Student: How does a small protein hold a surface that is acidic in one place and greasy in the next? That is the problem here: a loop rich in acids and glycines, bordered by small hydrophobic residues, with an arginine close by to complicate any use of positive charge. The target is a VOC domain-containing protein, and the binder is a nanobody.

Target sequence: MQPHFTGTSLITDDVPALAAFYAAVLDADVEGGAPFARVLIPGAVLSFDSTQGMESMVPGAMAGAAGGGFTLEFQVTDVDARHERLLAQGIEILKPPTTQPWGRRSVWLRDPDGNIINLYQEA

Starting nanobody: QVQLQESGGGSVQAGGSLRLSCVASGSFSAFLRMDWYRQAPGKQRELVAGITHRGRTKYGDFVKGRFTISRDNAKNTVYLQMDSLKPEDTAVYYCAARELLSRYDTETYWGHGTQVTVSS

Here is the predicted structure of the unmutated complex.
Amino acid sequence: MQPHFTGTSLITDDVPALAAFYAAVLDADVEGGAPFARVLIPGAVLSFDSTQGMESMVPGAMAGAAGGGFTLEFQVTDVDARHERLLAQGIEILKPPTTQPWGRRSVWLRDPDGNIINLYQEA
Amino acid sequence: QVQLQESGGGSVQAGGSLRLSCVASGSFSAFLRMDWYRQAPGKQRELVAGITHRGRTKYGDFVKGRFTISRDNAKNTVYLQMDSLKPEDTAVYYCAARELLSRYDTETYWGHGTQVTVSS
């Protein structure tokens, strides 16, 4: 059986705050709170676990962990409308909506923990 | 731990209306999901309506537009407006709240239930 990519969990010191950020950015439902929460969107699971929860599950896992080195990518229907909402919410934009030569339009931002997010639409 | 307190049950004639309330208190998650279930004698407990923290709703098929769930997050209260009641709606109605304790552990907390009786 081939593996299935089922999702990712962001490890954070403030689960409610990070989960609320993604609920607002994605205009999606969220469930849970400290110590664990998840965003209710189709496809793979996006969840949020506390640093303590991670250490309880796998002692020592956070030792030597480095931040960053990945992007989180979400397809949306209207990047420009999404950008307007992000600005209204006071969210800092890393790169404003820009269309690539092959037609993909992206807006780039950081979450409160510094993770890189790409919201994009296809042509 | 979350505690759930239902109110608003009672007896009503067919075609009548009732409004149930459920207040959440104690210690609970920031984005608590709250639902209404019901259980008639000899039957399994079944979902009546559910509502997410952001207000997205779903209903059991038997509801067919007769019931409306809503919530007031400022009061930690969920309501079930029940209209056009039928004798088959007679059941104990339970408020439920779902807590995510960890990545692999969830727990459902139940109120004591409130009786709804619909006479023909």

Which residues face each other at the outset?

Tutor: The target's loop offers Asp27, Asp29, Glu31 and the backbone of Gly32. Around it lie Pro16, Ala20, Phe36 and Met57, with Arg38 and Asp49 on neighbouring strands. On the nanobody, Phe31 in CDR1 covers Pro16 and Ala20. In CDR2, Thr52, Arg54 and Arg56 address the aspartates. In CDR3, Arg98 pairs with Glu31, Leu100 rests on Phe36, Arg103 pairs with Asp49 and Tyr104 meets Met57. Residues are counted straight along each chain, not by an antibody scheme. Every structure and every change in binding we discuss is a model's prediction; none has been observed in an experiment.

Student: Let me start with A30N, in CDR1. The nanobody's Ala30 makes only faint contact with the target's Pro16, Gly32 and Gly33. Up, down, or flat: predicted binding after A30N?

Tutor: Down, so the starting design remains the running best. The model finds no reliable placement for Asn30, and the contacts don't explain the loss. All we can say is that a larger, polar side chain now needs a home there.

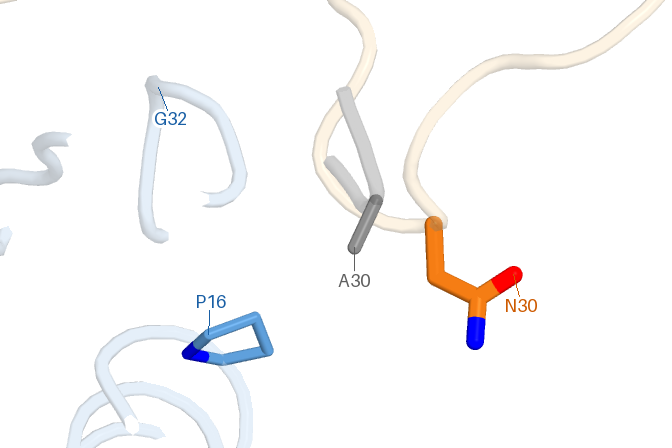
A30N on the nanobody, with the old side chain in gray, the new one in orange and the target's Pro16 and Gly32 in blue. The close-ups each come from a single predicted structure, whose polar contacts are dashed; a bond that most other predictions lack is treated as absent in the text.

Student: Next is a pair, R54N/L101W. Arg54 in CDR2 forms a salt bridge with the target's Asp27, hydrogen-bonds to the backbone of Ala28 and lies against Asp29. Leu101 in CDR3 only grazes Pro35. Does the pair strengthen how the binder is predicted to hold the target?

Tutor: No, predicted binding gets much weaker, and the running best is unchanged. Neither new side chain is placed with confidence. Asparagine carries no charge, so losing the attraction to Asp27 is a likely contributor, but L101W came along too and the blame can't be divided.

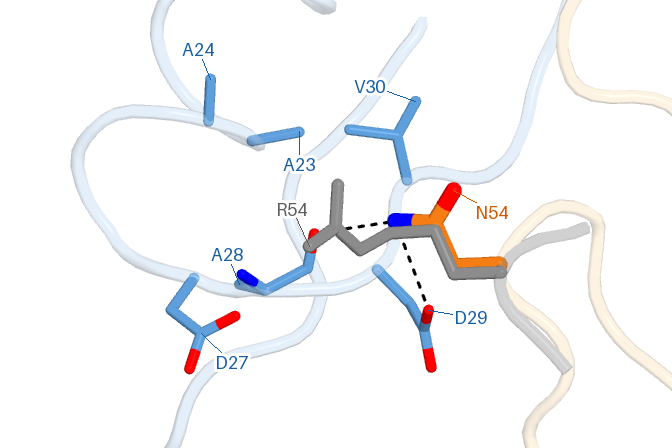
R54N on the nanobody, beside the target's Ala23, Ala24, Asp27, Ala28, Asp29 and Val30.

Student: Now L100S, in CDR3. Leu100 lies against the target's Glu31, Gly32, Phe36 and Arg38. True or false: compared with the running best, L100S changes predicted binding very little.

Tutor: False; predicted binding deteriorates, and the substitution is dropped. Ser100 has no dependable position in the model. Serine is small and polar, so it probably can't replace leucine's greasy contact with Phe36.

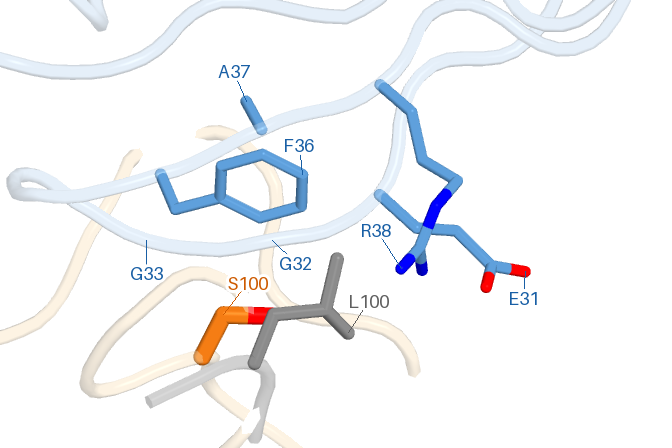
L100S on the nanobody, beside the target's Glu31, Gly32, Gly33, Phe36, Ala37 and Arg38.

Student: What about L32G, in CDR1? The nanobody's Leu32 has only a marginal contact with the target's Gly32. What does L32G do to the binder's predicted affinity?

Tutor: Lowers it, so Leu32 stays. The new glycine isn't placed reliably. Since leucine touched so little, lost contact is a poor explanation; glycine's extra flexibility may loosen the binder's own loop, though the contacts can't show that.

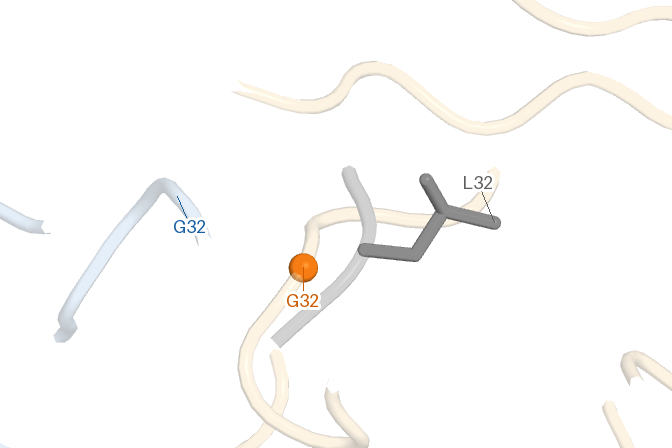
L32G on the nanobody, beside the target's Gly32.

Student: Back to CDR2 with T52Y/R56S. Thr52 hydrogen-bonds to the target's Asp29 and rests on it, while Arg56 forms a salt bridge with the same aspartate. I need a binder predicted to be at least as good as the running best. Does this variant clear that bar?

Tutor: Yes, and it is predicted to surpass it, so it becomes the running best. Tyr52 now lies across Asp29, Glu31 and Leu40. Ser56 gives up the salt bridge but hydrogen-bonds to Asp29 through both backbone and side chain, and the backbone of His53 gains a hydrogen bond to Asp29 as well. Tyrosine's broad aromatic ring may account for the wider contact, but two changes arrived together, so neither earns the credit yet.

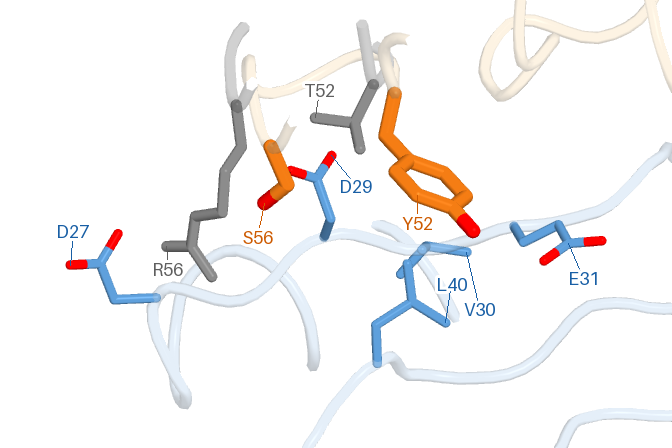
T52Y/R56S on the nanobody, beside the target's Asp27, Asp29, Val30, Glu31 and Leu40.

Student: Then Y52S tests one of them, leaving Ser56 in place. Tyr52 currently covers Asp29, Glu31 and Leu40. What is the expected binding outcome?

Tutor: Probably much diminished binding; Tyr52 is kept. Ser52 still hydrogen-bonds to Asp29, but the contacts with Glu31 and Leu40 go, as do the backbone hydrogen bonds from His53, Arg54 and Ser56 to Asp29. The likely reason is size: serine is too small to replace the ring. In this setting, then, Tyr52 matters in its own right.

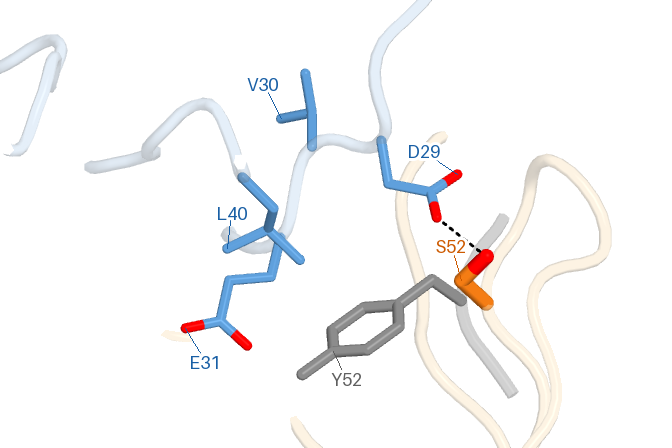
Y52S on the nanobody, beside the target's Asp29, Val30, Glu31 and Leu40.

Student: Next comes R54D/S56R. Arg54 pairs with Asp27, hydrogen-bonds to Ala28 and Asp29, and also touches Ala23. Ser56 hydrogen-bonds to Asp29, and this change would restore the arginine found there at the start. Up, down, or flat: predicted binding after R54D/S56R?

Tutor: Down, and by a lot, so the running best stands. Neither new residue settles into a trustworthy position. An aspartate at 54 would put negative charge near the target's Asp27 and Asp29, which should repel, but the share due to S56R is unknown.

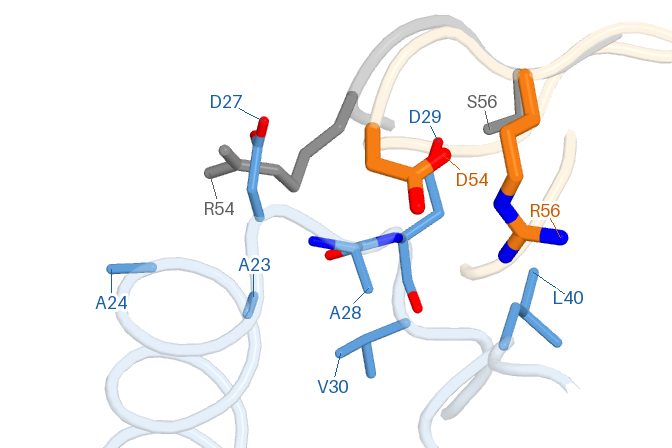
R54D/S56R laid onto the earlier design's pose, beside the target's Ala23, Ala24, Asp27, Ala28, Asp29, Val30 and Leu40.

Student: Let's move to CDR1 and S29Q. Ser29's side chain hydrogen-bonds to the backbone of the target's Gly32, and the residue rests on Gly33. Does S29Q strengthen the predicted hold on the target?

Tutor: Yes, it strengthens predicted binding, and Gln29 joins the running best. Oddly, Gln29 itself has no steady contact with the target. Instead, Phe31 gains a backbone-to-backbone hydrogen bond with Gly32, and the binder's Glu99 comes to rest on Gly33. Those gains may help, but the contacts don't show why glutamine brings them about.

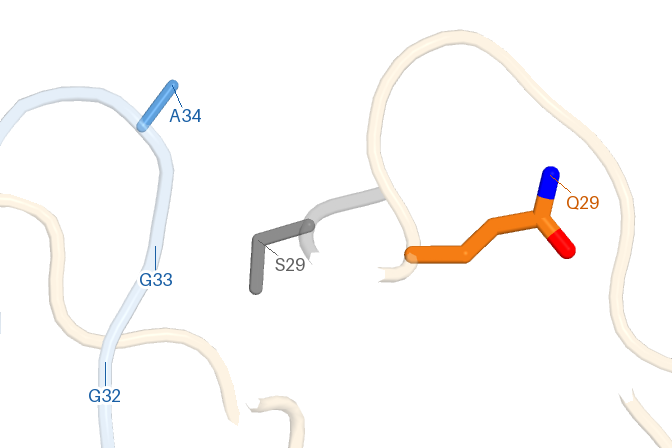
S29Q on the nanobody, beside the target's Gly32, Gly33 and Ala34.

Student: Now A30N again, this time with Gln29, Tyr52 and Ser56 present. Ala30 has a slight contact with Gly32. True or false: compared with the running best, A30N changes predicted binding very little.

Tutor: False; predicted binding improves, and by a wide margin, so Asn30 is carried forward. It now sits against Pro16. Elsewhere, Gln29 reaches Gly32, Arg33 reaches Glu31 and His53 reaches Val30, while Phe31 loses Ala19 and Glu99 loses Gly33. The same substitution was predicted to hurt the starting design, so its value seems to depend on its surroundings. Which of the earlier changes makes the difference is not isolated.

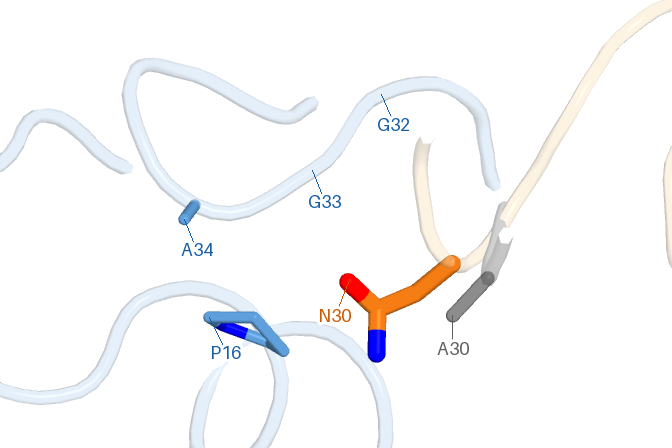
A30N on the nanobody carrying Gln29, Tyr52 and Ser56, beside the target's Pro16, Gly32, Gly33 and Ala34.

Student: And its neighbour, F31N? Phe31 covers Pro16, Ala20, Val30, Glu31 and Gly32, and its backbone hydrogen-bonds to Gly32's. What does F31N do to the binder's predicted affinity?

Tutor: Lowers it, so Phe31 remains. Asn31 keeps the backbone bond and adds a side-chain hydrogen bond to Gly32's backbone, and Gln29 gains one to Ala34's. But position 31 no longer covers Pro16 or Ala20, Asn30 leaves Pro16 and His53 leaves Val30. The extra polar bonds apparently don't repay the lost aromatic, greasy surface.

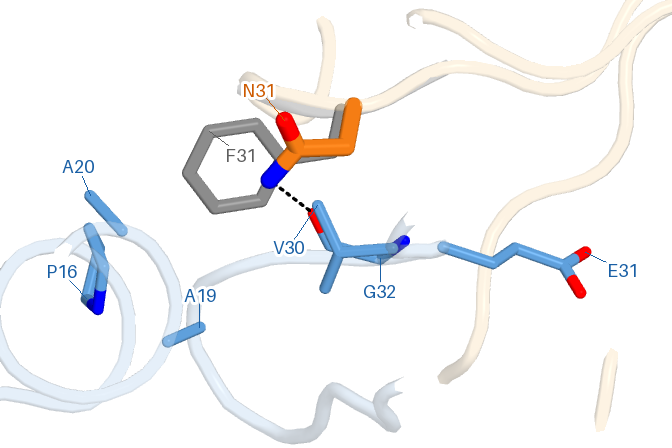
F31N on the nanobody, beside the target's Pro16, Ala19, Ala20, Val30, Glu31 and Gly32.

Student: Try Y52D/R103K. Tyr52 covers Asp29, Glu31 and Leu40; Arg103 in CDR3 rests on Phe36 and forms a salt bridge with Asp49. I need a binder predicted to match the running best or better. Does this one clear the bar?

Tutor: No, it falls far short in the prediction, and the running best is retained. The model is unsure where either new side chain goes. An aspartate at 52 would face the target's acids, so repulsion is plausible. Lysine keeps the positive charge at 103, but its own effect can't be separated out.

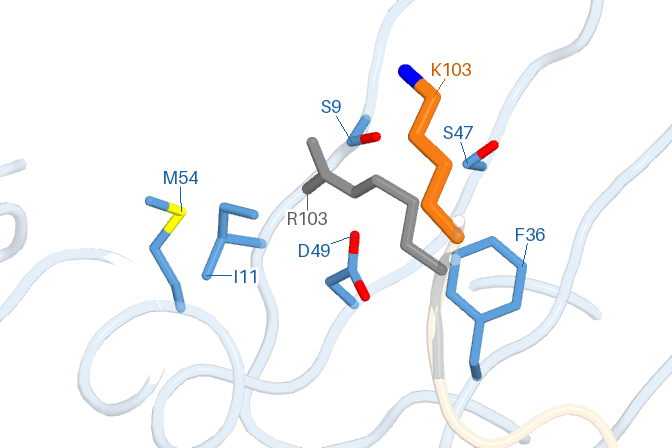
R103K, from the Y52D/R103K design, beside the target's Ser9, Ile11, Phe36, Ser47, Asp49 and Met54.

Student: Another pair: H53E/L100N. The backbone of His53 hydrogen-bonds to Asp29 and the residue rests on Val30; Leu100 covers Glu31, Gly32, Phe36 and Arg38. What is the expected binding outcome?

Tutor: Probably greatly diminished binding, so neither is kept. Both new residues lack a reliable position. Polar asparagine probably suits the surface beside Phe36 poorly, as serine seemed to, while Glu53 adds negative charge near Asp29. The two effects remain tangled.

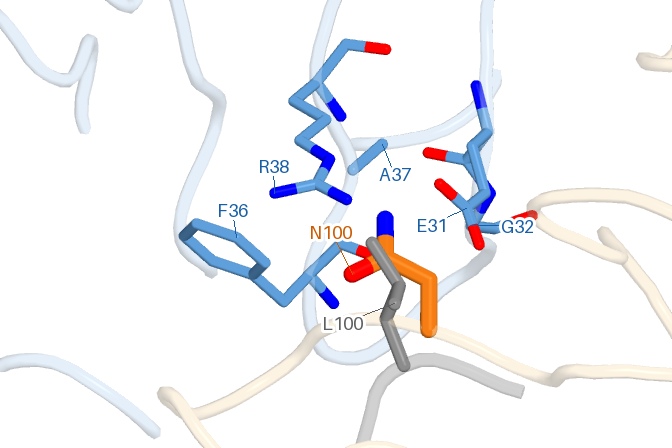
L100N, from the H53E/L100N design, laid onto the earlier design's pose beside the target's Glu31, Gly32, Phe36, Ala37 and Arg38.

Student: Then R103D alone. Arg103 rests on Phe36 and pairs with Asp49. Up, down, or flat: predicted binding after R103D?

Tutor: Down, sharply, and Arg103 stays. The whole binder shifts in the model, leaving Asp103 with just a faint contact to Ala34. Gln29 loses Gly32 and Gly33, and Asn30 loses Pro16; a new hydrogen bond from Tyr52 to Glu31 and a contact from Arg54 to Ala28 don't compensate. Reversing the charge opposite Asp49 likely turns attraction into repulsion.

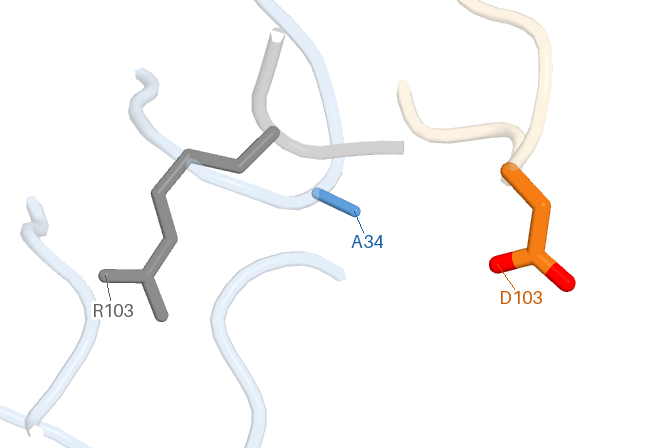
R103D, with the old binder laid onto the new pose, beside the target's Ala34.

Student: Consider Y104W, also in CDR3. Tyr104 rests on the target's Met57. Does it strengthen the predicted hold on the target?

Tutor: No, predicted binding gets much weaker, and Tyr104 is retained. Trp104 still touches Met57, but Gln29 loses Gly32, Asn30 loses Pro16 and Arg33 loses Glu31. Tryptophan's extra bulk may disturb the fit, though the contacts don't prove it.

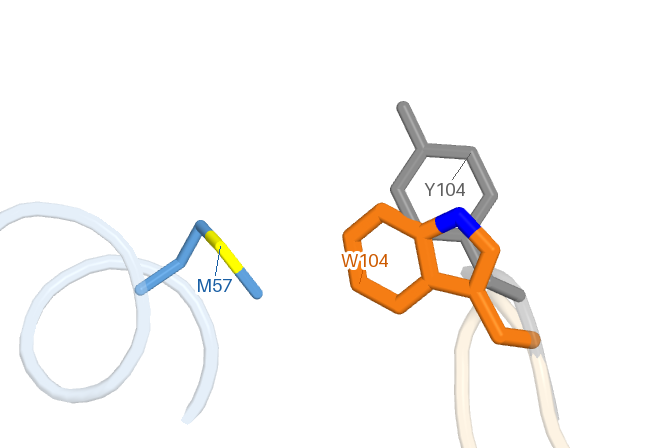
Y104W on the nanobody, beside the target's Met57.

Student: And Y52K/R98D? Tyr52 covers Asp29, Glu31 and Leu40; Arg98 in CDR3 pairs with Glu31 but sits near the like-charged Arg38. True or false: compared with the running best, this pair changes predicted binding very little.

Tutor: False; predicted binding deteriorates badly, and the running best is unchanged. Neither replacement is confidently placed. Asp98 would face Glu31 with like charge, a plausible cost, but Lys52 also removes the aromatic ring, so the harm can't be assigned.

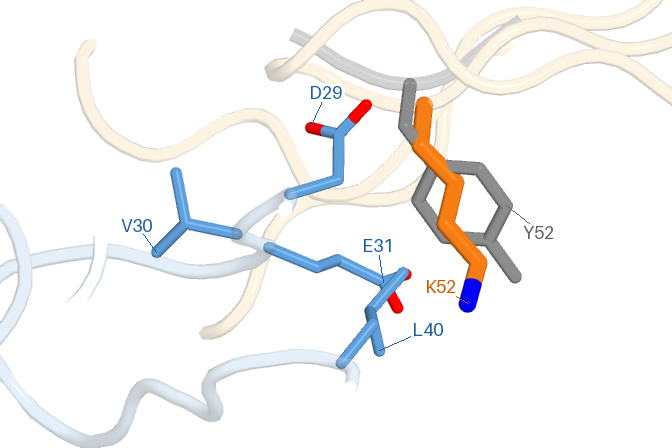
Y52K, from the Y52K/R98D design, laid onto the earlier design's pose beside the target's Asp29, Val30, Glu31 and Leu40.

Student: So which design comes out on top?

Tutor: The one carrying S29Q/A30N/T52Y/R56S, predicted to bind much more strongly than the start. Whether it truly binds is unknown.

Final nanobody: QVQLQESGGGSVQAGGSLRLSCVASGSFQNFLRMDWYRQAPGKQRELVAGIYHRGSTKYGDFVKGRFTISRDNAKNTVYLQMDSLKPEDTAVYYCAARELLSRYDTETYWGHGTQVTVSS

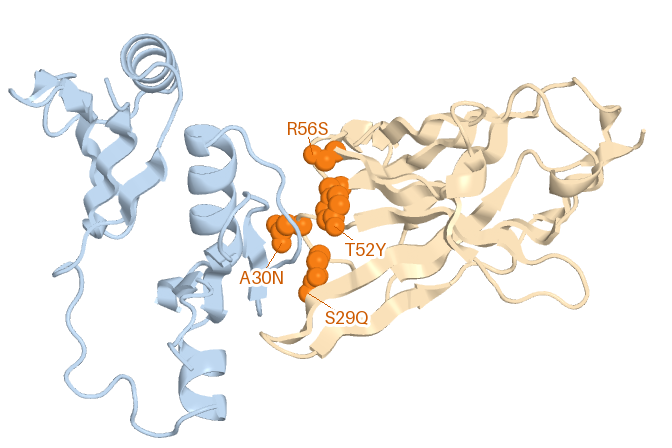
The whole final complex, with the target in pale blue, the binder in pale orange and the side chains that differ from the start as orange spheres.

Student: What, then, does this target want from a binder?

Tutor: The predictions favor a large aromatic at 52, spread over Asp29, Glu31 and Leu40. Serine there lost out alone; aspartate and lysine did so only alongside other changes. They favor phenylalanine at 31 against Pro16 and Ala20, and a greasy leucine at 100 beside Phe36. At 104, tyrosine is preferred to tryptophan over Met57, so bigger is not automatically better.

Positive charge belongs opposite the acids. Arg103 facing Asp49 has the clearest support, since aspartate failed there by itself. Arg54 near Asp27 and Arg98 near Glu31 look valuable too, but were tested only in pairs. Avoid placing negative charge at any of these spots.

Ser56, with its hydrogen bonds to Asp29, belongs to the best design, though its own share is unproven. Leu32 is worth keeping even though it scarcely meets the target. Gln29 and Asn30 are favored in the final setting, and Asn30 carries the broadest lesson: a substitution that looks poor in one design can be worth retrying after its surroundings change.